Stepwise mutation of a minibinder against a Sporomusaceae STAS domain-containing protein

The starting design was an 82-residue helical minibinder that rested its second helix, the following loop and its third helix against a helical face of the target, a STAS domain-containing protein from Sporomusaceae. Every structure and outcome described here was computed, and none was measured.

Target: MSIWVKADSQQVYINISGDVFTEHIELLQSSLLEHLYYGYRRIVLNMNDVRNFDHNGLAMLRFVRERFAKYGGVIILEDAKGHVGEF

Starting design: MNEIEKLLEELEKKIEEAIEASKKVSSLAERYRLRLFAIKRLYEILKKPMDEEDYERVKSLLKNSIESFKKEVEEVLKSGSN

Here is the predicted structure of the unmutated complex.
Amino acid sequence: MSIWVKADSQQVYINISGDVFTEHIELLQSSLLEHLYYGYRRIVLNMNDVRNFDHNGLAMLRFVRERFAKYGGVIILEDAKGHVGEF
Amino acid sequence: MNEIEKLLEELEKKIEEAIEASKKVSSLAERYRLRLFAIKRLYEILKKPMDEEDYERVKSLLKNSIESFKKEVEEVLKSGSN
Repeated sequence: MSIWVKADSQQVYINISGDVFTEHIELLQSSLLEHLYYGYRRIVLNMNDVRNFDHNGLAMLRFVRERFAKYGGVIILEDAKGHVGEF
Repeated sequence: MNEIEKLLEELEKKIEEAIEASKKVSSLAERYRLRLFAIKRLYEILKKPMDEEDYERVKSLLKNSIESFKKEVEEVLKSGSN
């Protein structure tokens, strides 16, 4: 998995690509939570170039989305391949 | 020439096997570095102000990640200690 992060004053852009395994799910989860508790409220997560994303990754994203929503934040997925489906 | 050719073929095969084994070890090390990094990040997050619910949720994630990773490492070390 490859990950690229760019933050500005408005939002955080995260791009992931390739195969997403347990270590990458954990890394992404910790990154998303870190940004939330640093005060960011808007994440755009681009996963258009991801080859695989399993049930554990989906569960992780739903958990983090709930944490963001608690503080009025959002996570916006760009997922052309439909790995997550309903988000 | 045939003898040398056979020696070269045997060497090439053994080197490819060694390269493949090295890739597996390097891959494992990289996975472990990433998991440890994520765990340490969760620990740093707990130092920030947060309400009790968030603290307990993140603390639970941290504990579960440590326990899961420790168990995996123990299994790897056991299978490699032949």

Helix 2 of the binder ran along the target from Glu23 to Tyr37, with binder Arg35 and Arg41 forming salt bridges to target Glu26 and Glu34. Further along, binder Asp51, Glu53 and Asp54 faced a basic patch made by target Arg67 and Lys70, and binder Arg57 and Leu61 touched target Phe63. All mutations were in the binder, and each variant was built on and compared with the working design, the best one up to that point.

(1) Arg31Pro/Leu42Phe had a strongly negative predicted effect. In helix 2, Arg31 had lain against target Glu23 and Leu42 against target Ser30, but the variant could not be placed reliably on the target. Proline lacks the amide hydrogen that a helix uses for hydrogen bonding, and phenylalanine needs more room than leucine, so either could have disturbed the fit.

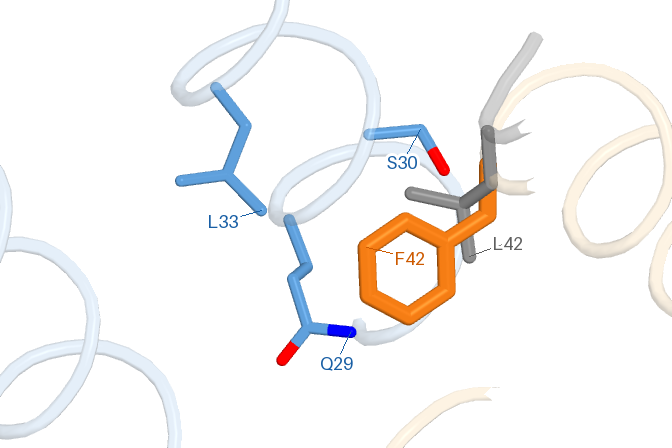
Leu42Phe near target Gln29, Ser30 and Leu33, with the old side chain gray, the new one orange and target residues blue, as in all close-ups. Only one of the repeated predictions is pictured each time, with dashes for its possible hydrogen bonds; only those that persist from model to model count as bonds in the text.

(2) Leu34Asp/Ala38Pro was predicted to diminish binding greatly. The original helix 2 residues had touched target Glu23 and Glu26, respectively, and no dependable binding mode emerged without them. Plausibly, the aspartate was repelled by this acidic surface, or the proline distorted the helix.

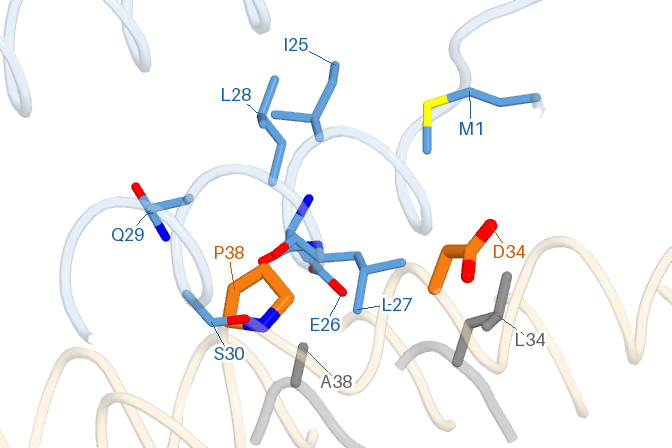
Ala38Pro and Leu34Asp overlaid on the earlier design's pose, near target Glu26, Leu27 and Ser30.

(3) Phe37Leu/Arg57Tyr was predicted to boost binding and became the working design. Leu37 kept the phenylalanine's contact with target Leu27. In helix 3, Arg57 had touched target Phe63 while lying close to the like-charged target Arg67; Tyr57 instead lay against target Leu33 and Arg67. Binder Arg31 also gained a salt bridge to target Glu23, and binder Val58 met target Tyr37. Replacing charge repulsion with aromatic packing was a likely benefit, although neither mutation was tested alone.

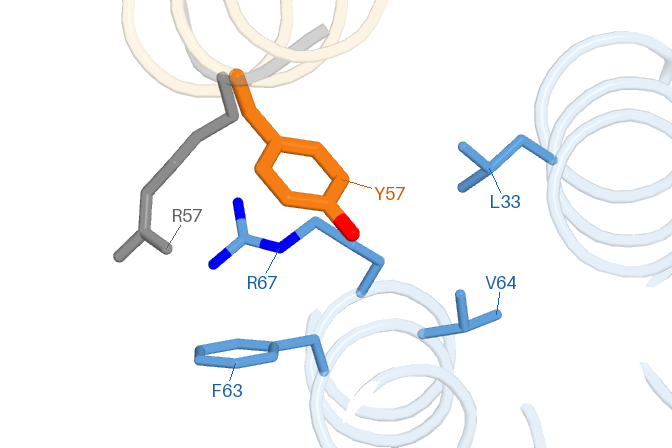
Arg57Tyr among target Leu33, Phe63, Val64 and Arg67.

(4) For Leu34Tyr/Asp51Gln, the predicted effect was strongly negative. Tyr34 reached beyond target Glu23 to His24 and Leu27, while binder Arg35 lost its contact with Glu23. In the loop, Gln51 offered target Lys70 a hydrogen bond where Asp51 had made a salt bridge. The ring's wider reach may not have repaid these losses.

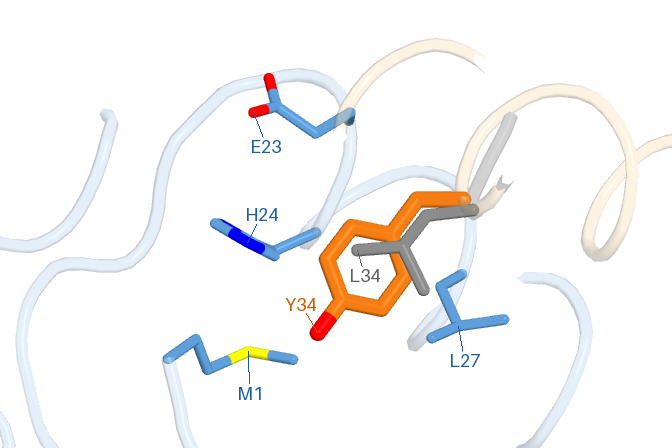
Leu34Tyr beside target Glu23, His24 and Leu27.

(5) Ala38Glu/Asp51Asn was expected to diminish binding sharply. The position of the binder became uncertain, leaving only the old contacts as a guide. Ala38 had sat against target Glu26, where a glutamate would add both bulk and like charge, and asparagine could not reproduce the salt bridge from Asp51 to target Lys70.

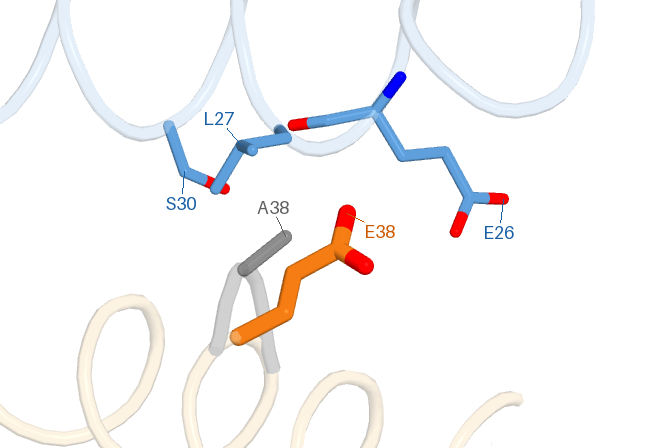
Ala38Glu with target Glu26, Leu27 and Ser30.

(6) Asp54Ile/Leu61Phe, both in helix 3, had a large negative predicted effect. Asp54 had hydrogen-bonded to target Tyr37 and Tyr71 and paired with target Arg67 and Lys70, while Leu61 had touched target Gln29. The variant found no well-defined placement. An isoleucine side chain can make none of those polar interactions, though the bulkier Phe61 may also have interfered.

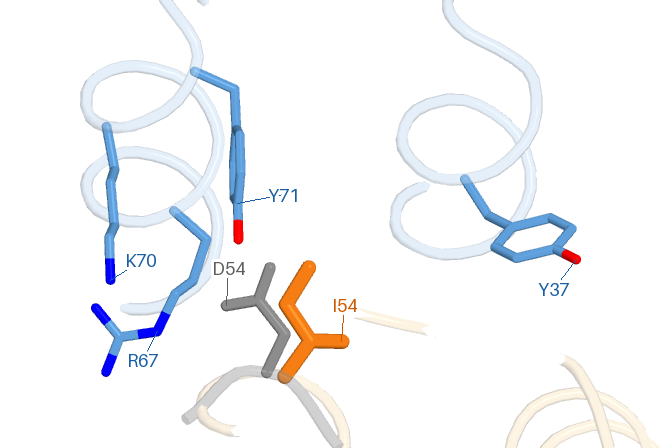
Asp54Ile amid target Tyr37, Arg67, Lys70 and Tyr71.

(7) Glu53Asp/Tyr57Phe left predicted binding essentially unchanged and was not carried forward. Asp53 preserved the glutamate's salt bridges to target Arg67 and Lys70, and Phe57 met target Leu33 and Arg67 as the tyrosine had. This suggested that the acid's length and the ring's hydroxyl mattered little at these helix 3 positions.

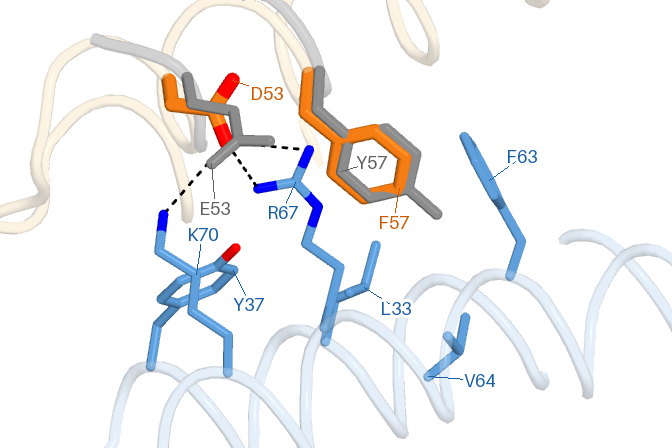
Tyr57Phe and Glu53Asp near target Leu33, Phe63, Arg67 and Lys70.

(8) With Met50Ile/Glu53Asp, the predicted effect was positive, and this variant became the working design. In the loop, Met50 had by then no consistent target contact, whereas Ile50 settled against target Tyr37. Asp53 again kept its salt bridges to target Arg67 and Lys70, and binder Lys48 lost contact with target Tyr38. Since Glu53Asp had been part of a neutral pair, the nonpolar packing of Ile50 was the likelier source of the gain, though it was not isolated.

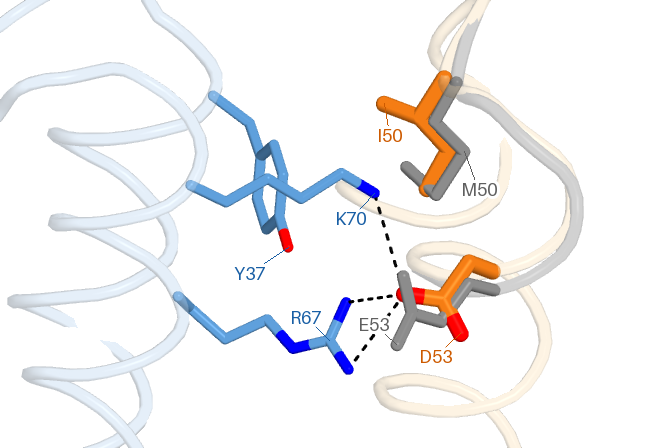
Glu53Asp and Met50Ile with target Tyr37, Arg67 and Lys70.

(9) Leu34Ile/Arg41Phe was predicted to diminish binding. Ile34 kept target Glu23 and added Leu27. In the middle of helix 2, Phe41 lay against target Leu27 and Ser30 but gave up the arginine's salt bridge to target Glu34. Binder Ala38 gained contact with target Leu27 and a backbone hydrogen bond to target Ser30, yet these additions apparently did not offset the missing charge pair.

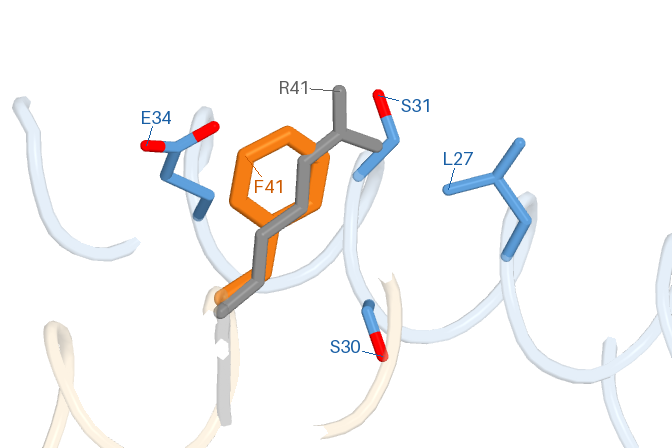
Arg41Phe near target Leu27, Ser30, Ser31 and Glu34.

(10) The predicted effect of Ile45Met/Asp54Ser was strongly negative. Met45, in helix 2, retained target Leu33, Glu34 and Tyr37 and added Ser30. Ser54 touched target Tyr37 and hydrogen-bonded to Arg67, but lost the aspartate's salt bridges and its hydrogen bonds to the target tyrosines. Binder Asp51 traded its salt bridge with target Lys70 for a hydrogen bond to Tyr71, and binder Arg31 lost its salt bridge too. A short, neutral side chain seemed unable to sustain the polar network.

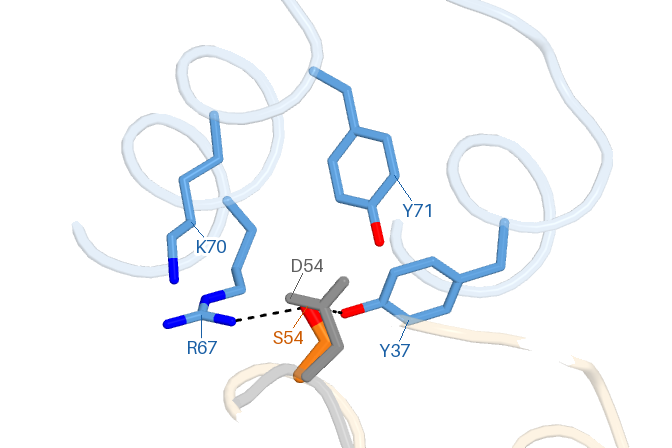
Asp54Ser with target Tyr37, Arg67, Lys70 and Tyr71.

(11) Asp53Phe/Tyr57Met was predicted to diminish binding substantially. Phe53 exchanged the salt bridges to target Arg67 and Lys70 for packing against target Leu36, Tyr37 and Tyr71. Met57 kept target Leu33 and Arg67 and added Phe63. Nearby, binder Asp51 lost target Lys70 and binder Asp54 lost target Tyr37. Despite the new nonpolar contacts, disruption of the acidic cluster was a probable cost.

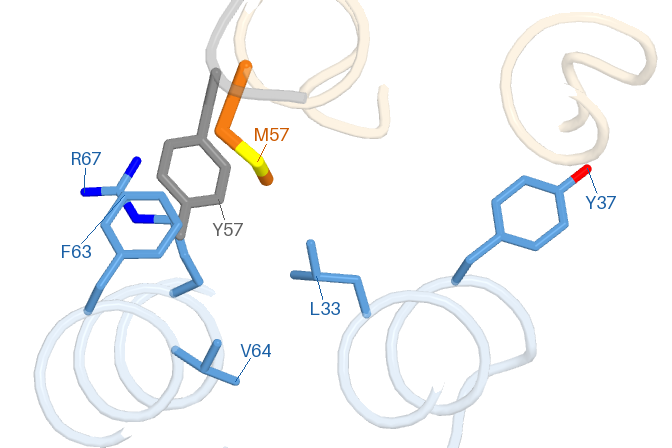
Tyr57Met among target Leu33, Tyr37, Phe63 and Arg67.

(12) Leu34Lys/Asp54Glu gave a large negative predicted effect. Lys34 touched target Glu23 and Leu27 without forming a salt bridge, and binder Arg31 lost its own to Glu23. Glu54 still paired with target Arg67 and Lys70 and hydrogen-bonded to Tyr37, but no longer to Tyr71, while binder Asp53 lost its bridge to Arg67. The longer acid may have fitted this network poorly, although the lysine's share could not be separated.

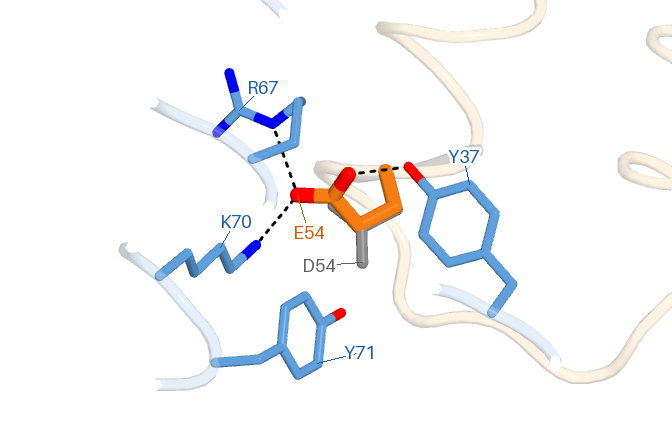
Asp54Glu beside target Tyr37, Arg67, Lys70 and Tyr71.

(13) Leu34Glu/Asp54Glu was predicted to diminish binding severely. The modelling gave no trustworthy arrangement of the complex. The variant lengthened the acid that had engaged the target's tyrosines and basic patch, and put a negative charge where Leu34 had touched target Glu23. Repulsion there could explain why this variant lacked a defined placement when its lysine counterpart had one.

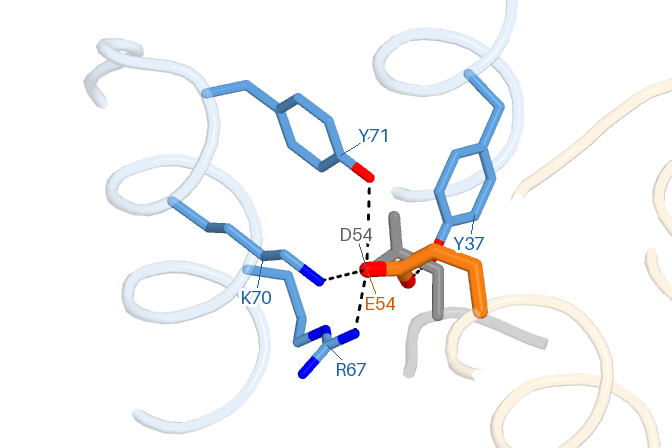
Asp54Glu facing target Tyr37, Arg67, Lys70 and Tyr71.

(14) For Asp53Asn/Leu61Phe, the predicted effect was markedly negative. The binder could not be positioned with any certainty. Asparagine removed the charge that had paired with target Arg67 and Lys70, and phenylalanine enlarged the side chain next to target Gln29. Both variants containing Phe61 had also removed an interface acid, so the ring's own effect remained unclear.

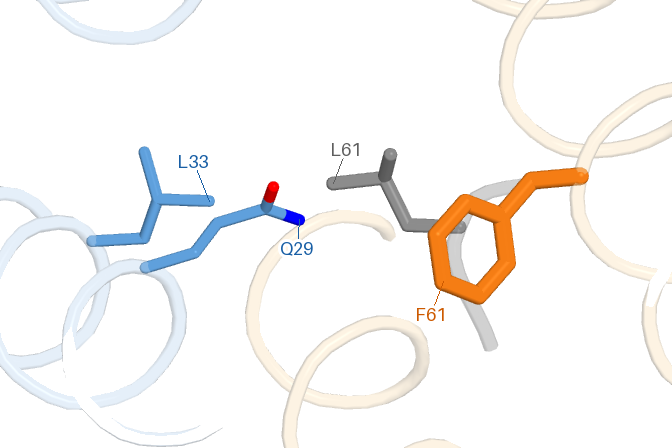
Leu61Phe near target Gln29 and Leu33.

(15) Ala38Ile/Ile45Val was expected to diminish binding greatly. No reliable complex was obtained. Ala38 had fitted against target Glu26, where a branched side chain might crowd the helices, and valine might fall short of covering target Leu33, Glu34 and Tyr37 as Ile45 had.

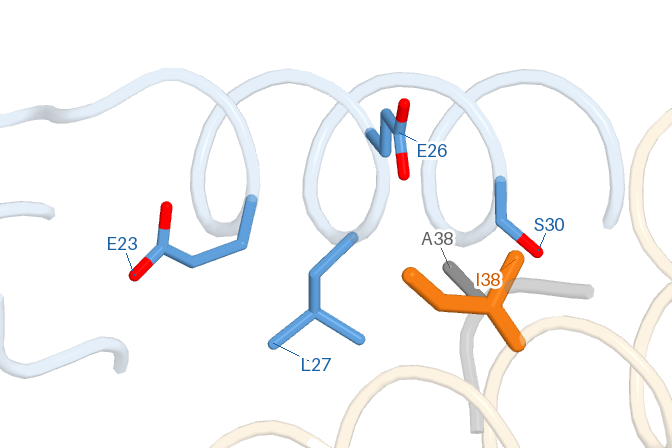
Ala38Ile with target Glu23, Glu26, Leu27 and Ser30.

(16) Leu34His/Asp51Tyr had a strongly negative predicted effect. His34 kept target Glu23 and added Leu27, while Tyr51 lay against target Tyr71 instead of pairing with Lys70. Binder Arg41 gained a hydrogen bond to the backbone of target Leu27, and binder Lys48 lost contact with target Tyr37. As with the other replacements of Asp51, the missing charge was a plausible cause.

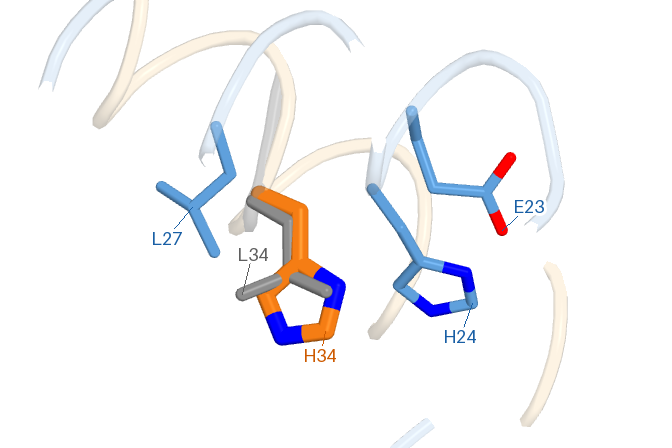
Leu34His beside target Glu23, His24 and Leu27.

(17) Lys23Pro/Leu37Ile was predicted to boost binding and was adopted as the working design. Binder position 23 made no lasting target contact as either lysine or proline, so contacts did not explain any part it played. Ile37 met target Leu27 as the leucine had, and binder Leu34 and Ala38 now joined it there. Closer nonpolar packing around that target leucine may have accounted for the gain.

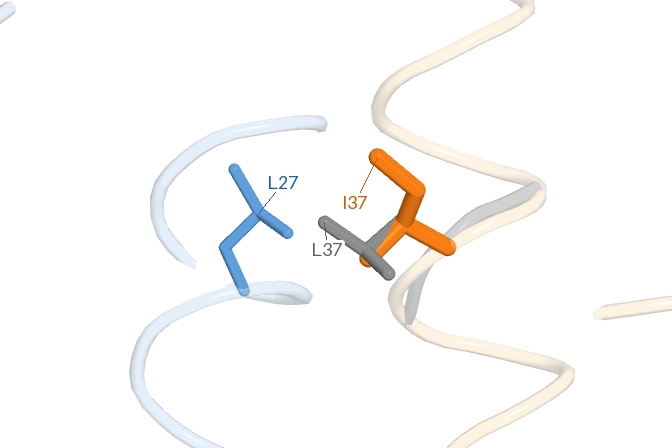
Leu37Ile against target Leu27.

(18) The predicted effect of Arg31Trp/Tyr57Ala was large and negative. Trp31 touched target Glu23 and His24 but could not keep the salt bridge. Ala57 only grazed target Phe63 and Arg67, where the tyrosine had covered Leu33 and Arg67. Binder Leu34 and Arg35 also lost target Glu23, and binder Ile37 lost target Leu27, suggesting that the interface had loosened at both ends.

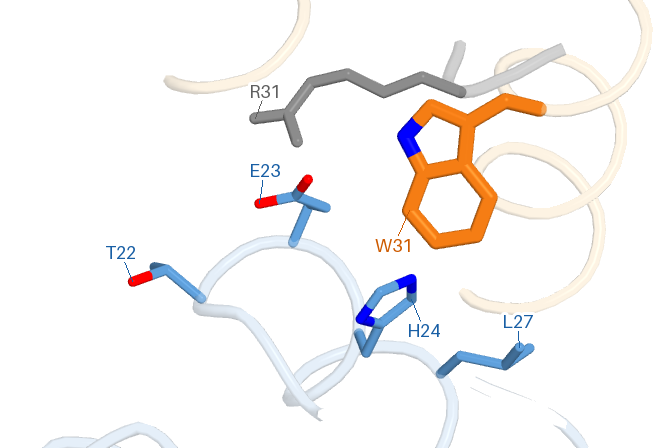
Arg31Trp near target Thr22, Glu23, His24 and Leu27.

(19) Arg31Asn/Arg41Glu was predicted to diminish binding sharply. Asn31 made a hydrogen bond to target Glu23 in place of a salt bridge. Glu41 hydrogen-bonded to target Ser30 but brought a negative charge close to target Glu34, the arginine's former partner. Helix 2 probably no longer complemented the acidic surface beneath it.

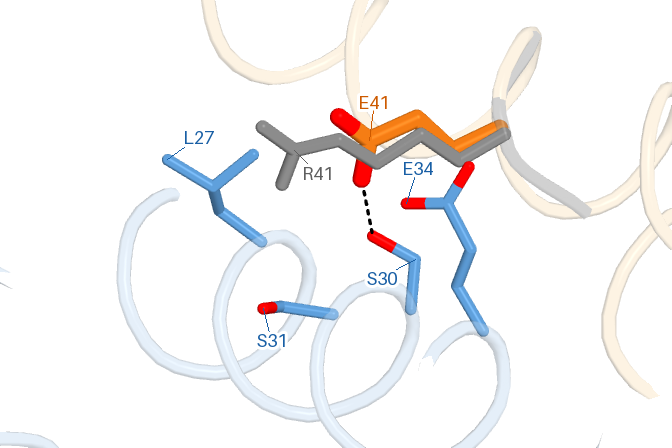
Arg41Glu with target Leu27, Ser30, Ser31 and Glu34.

The best design overall was variant 17, which differed from the start by Lys23Pro/Phe37Ile/Met50Ile/Glu53Asp/Arg57Tyr. Its predicted binding was far better than that of the starting design, and its interface was modelled with confidence.

Final design: MNEIEKLLEELEKKIEEAIEASPKVSSLAERYRLRLIAIKRLYEILKKPIDEDDYEYVKSLLKNSIESFKKEVEEVLKSGSN

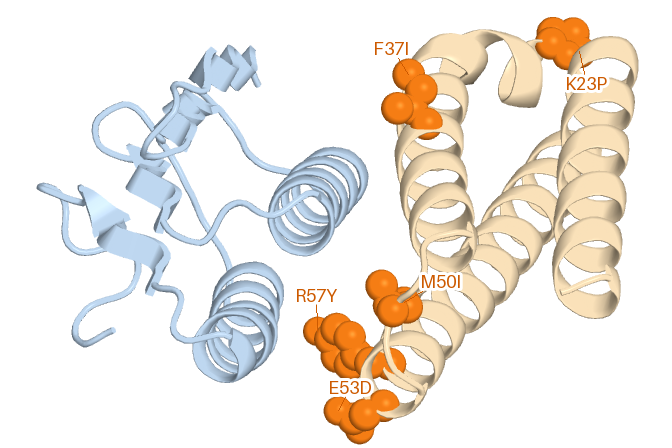
The whole final complex, with the target pale blue, the binder pale orange and side chains that differ from the start shown as orange spheres.

Because mutations came in pairs, preferences at single positions remained inferences. Overall, the predictions favored a binder that matched the target's two oppositely charged regions. Arginines at binder positions 31, 35 and 41 paired with target Glu23, Glu26 and Glu34. Acids at binder positions 51, 53 and 54 answered the basic patch of target Arg67 and Lys70. Position 53 accepted either acid, whereas aspartate was preferred at 54, where it also hydrogen-bonded to target Tyr37 and Tyr71.

Around these charges, the predictions favored closely fitted nonpolar side chains: binder Leu34, Ile37 and a small Ala38 around target Leu27, binder Ile45 and Ile50 against target Tyr37, and tyrosine or phenylalanine at binder position 57 against target Leu33 and Arg67. They argued against giving up salt bridges for extra packing, placing like charges opposite one another, enlarging Ala38, and putting proline within the stretch of helix 2 that contacts the target.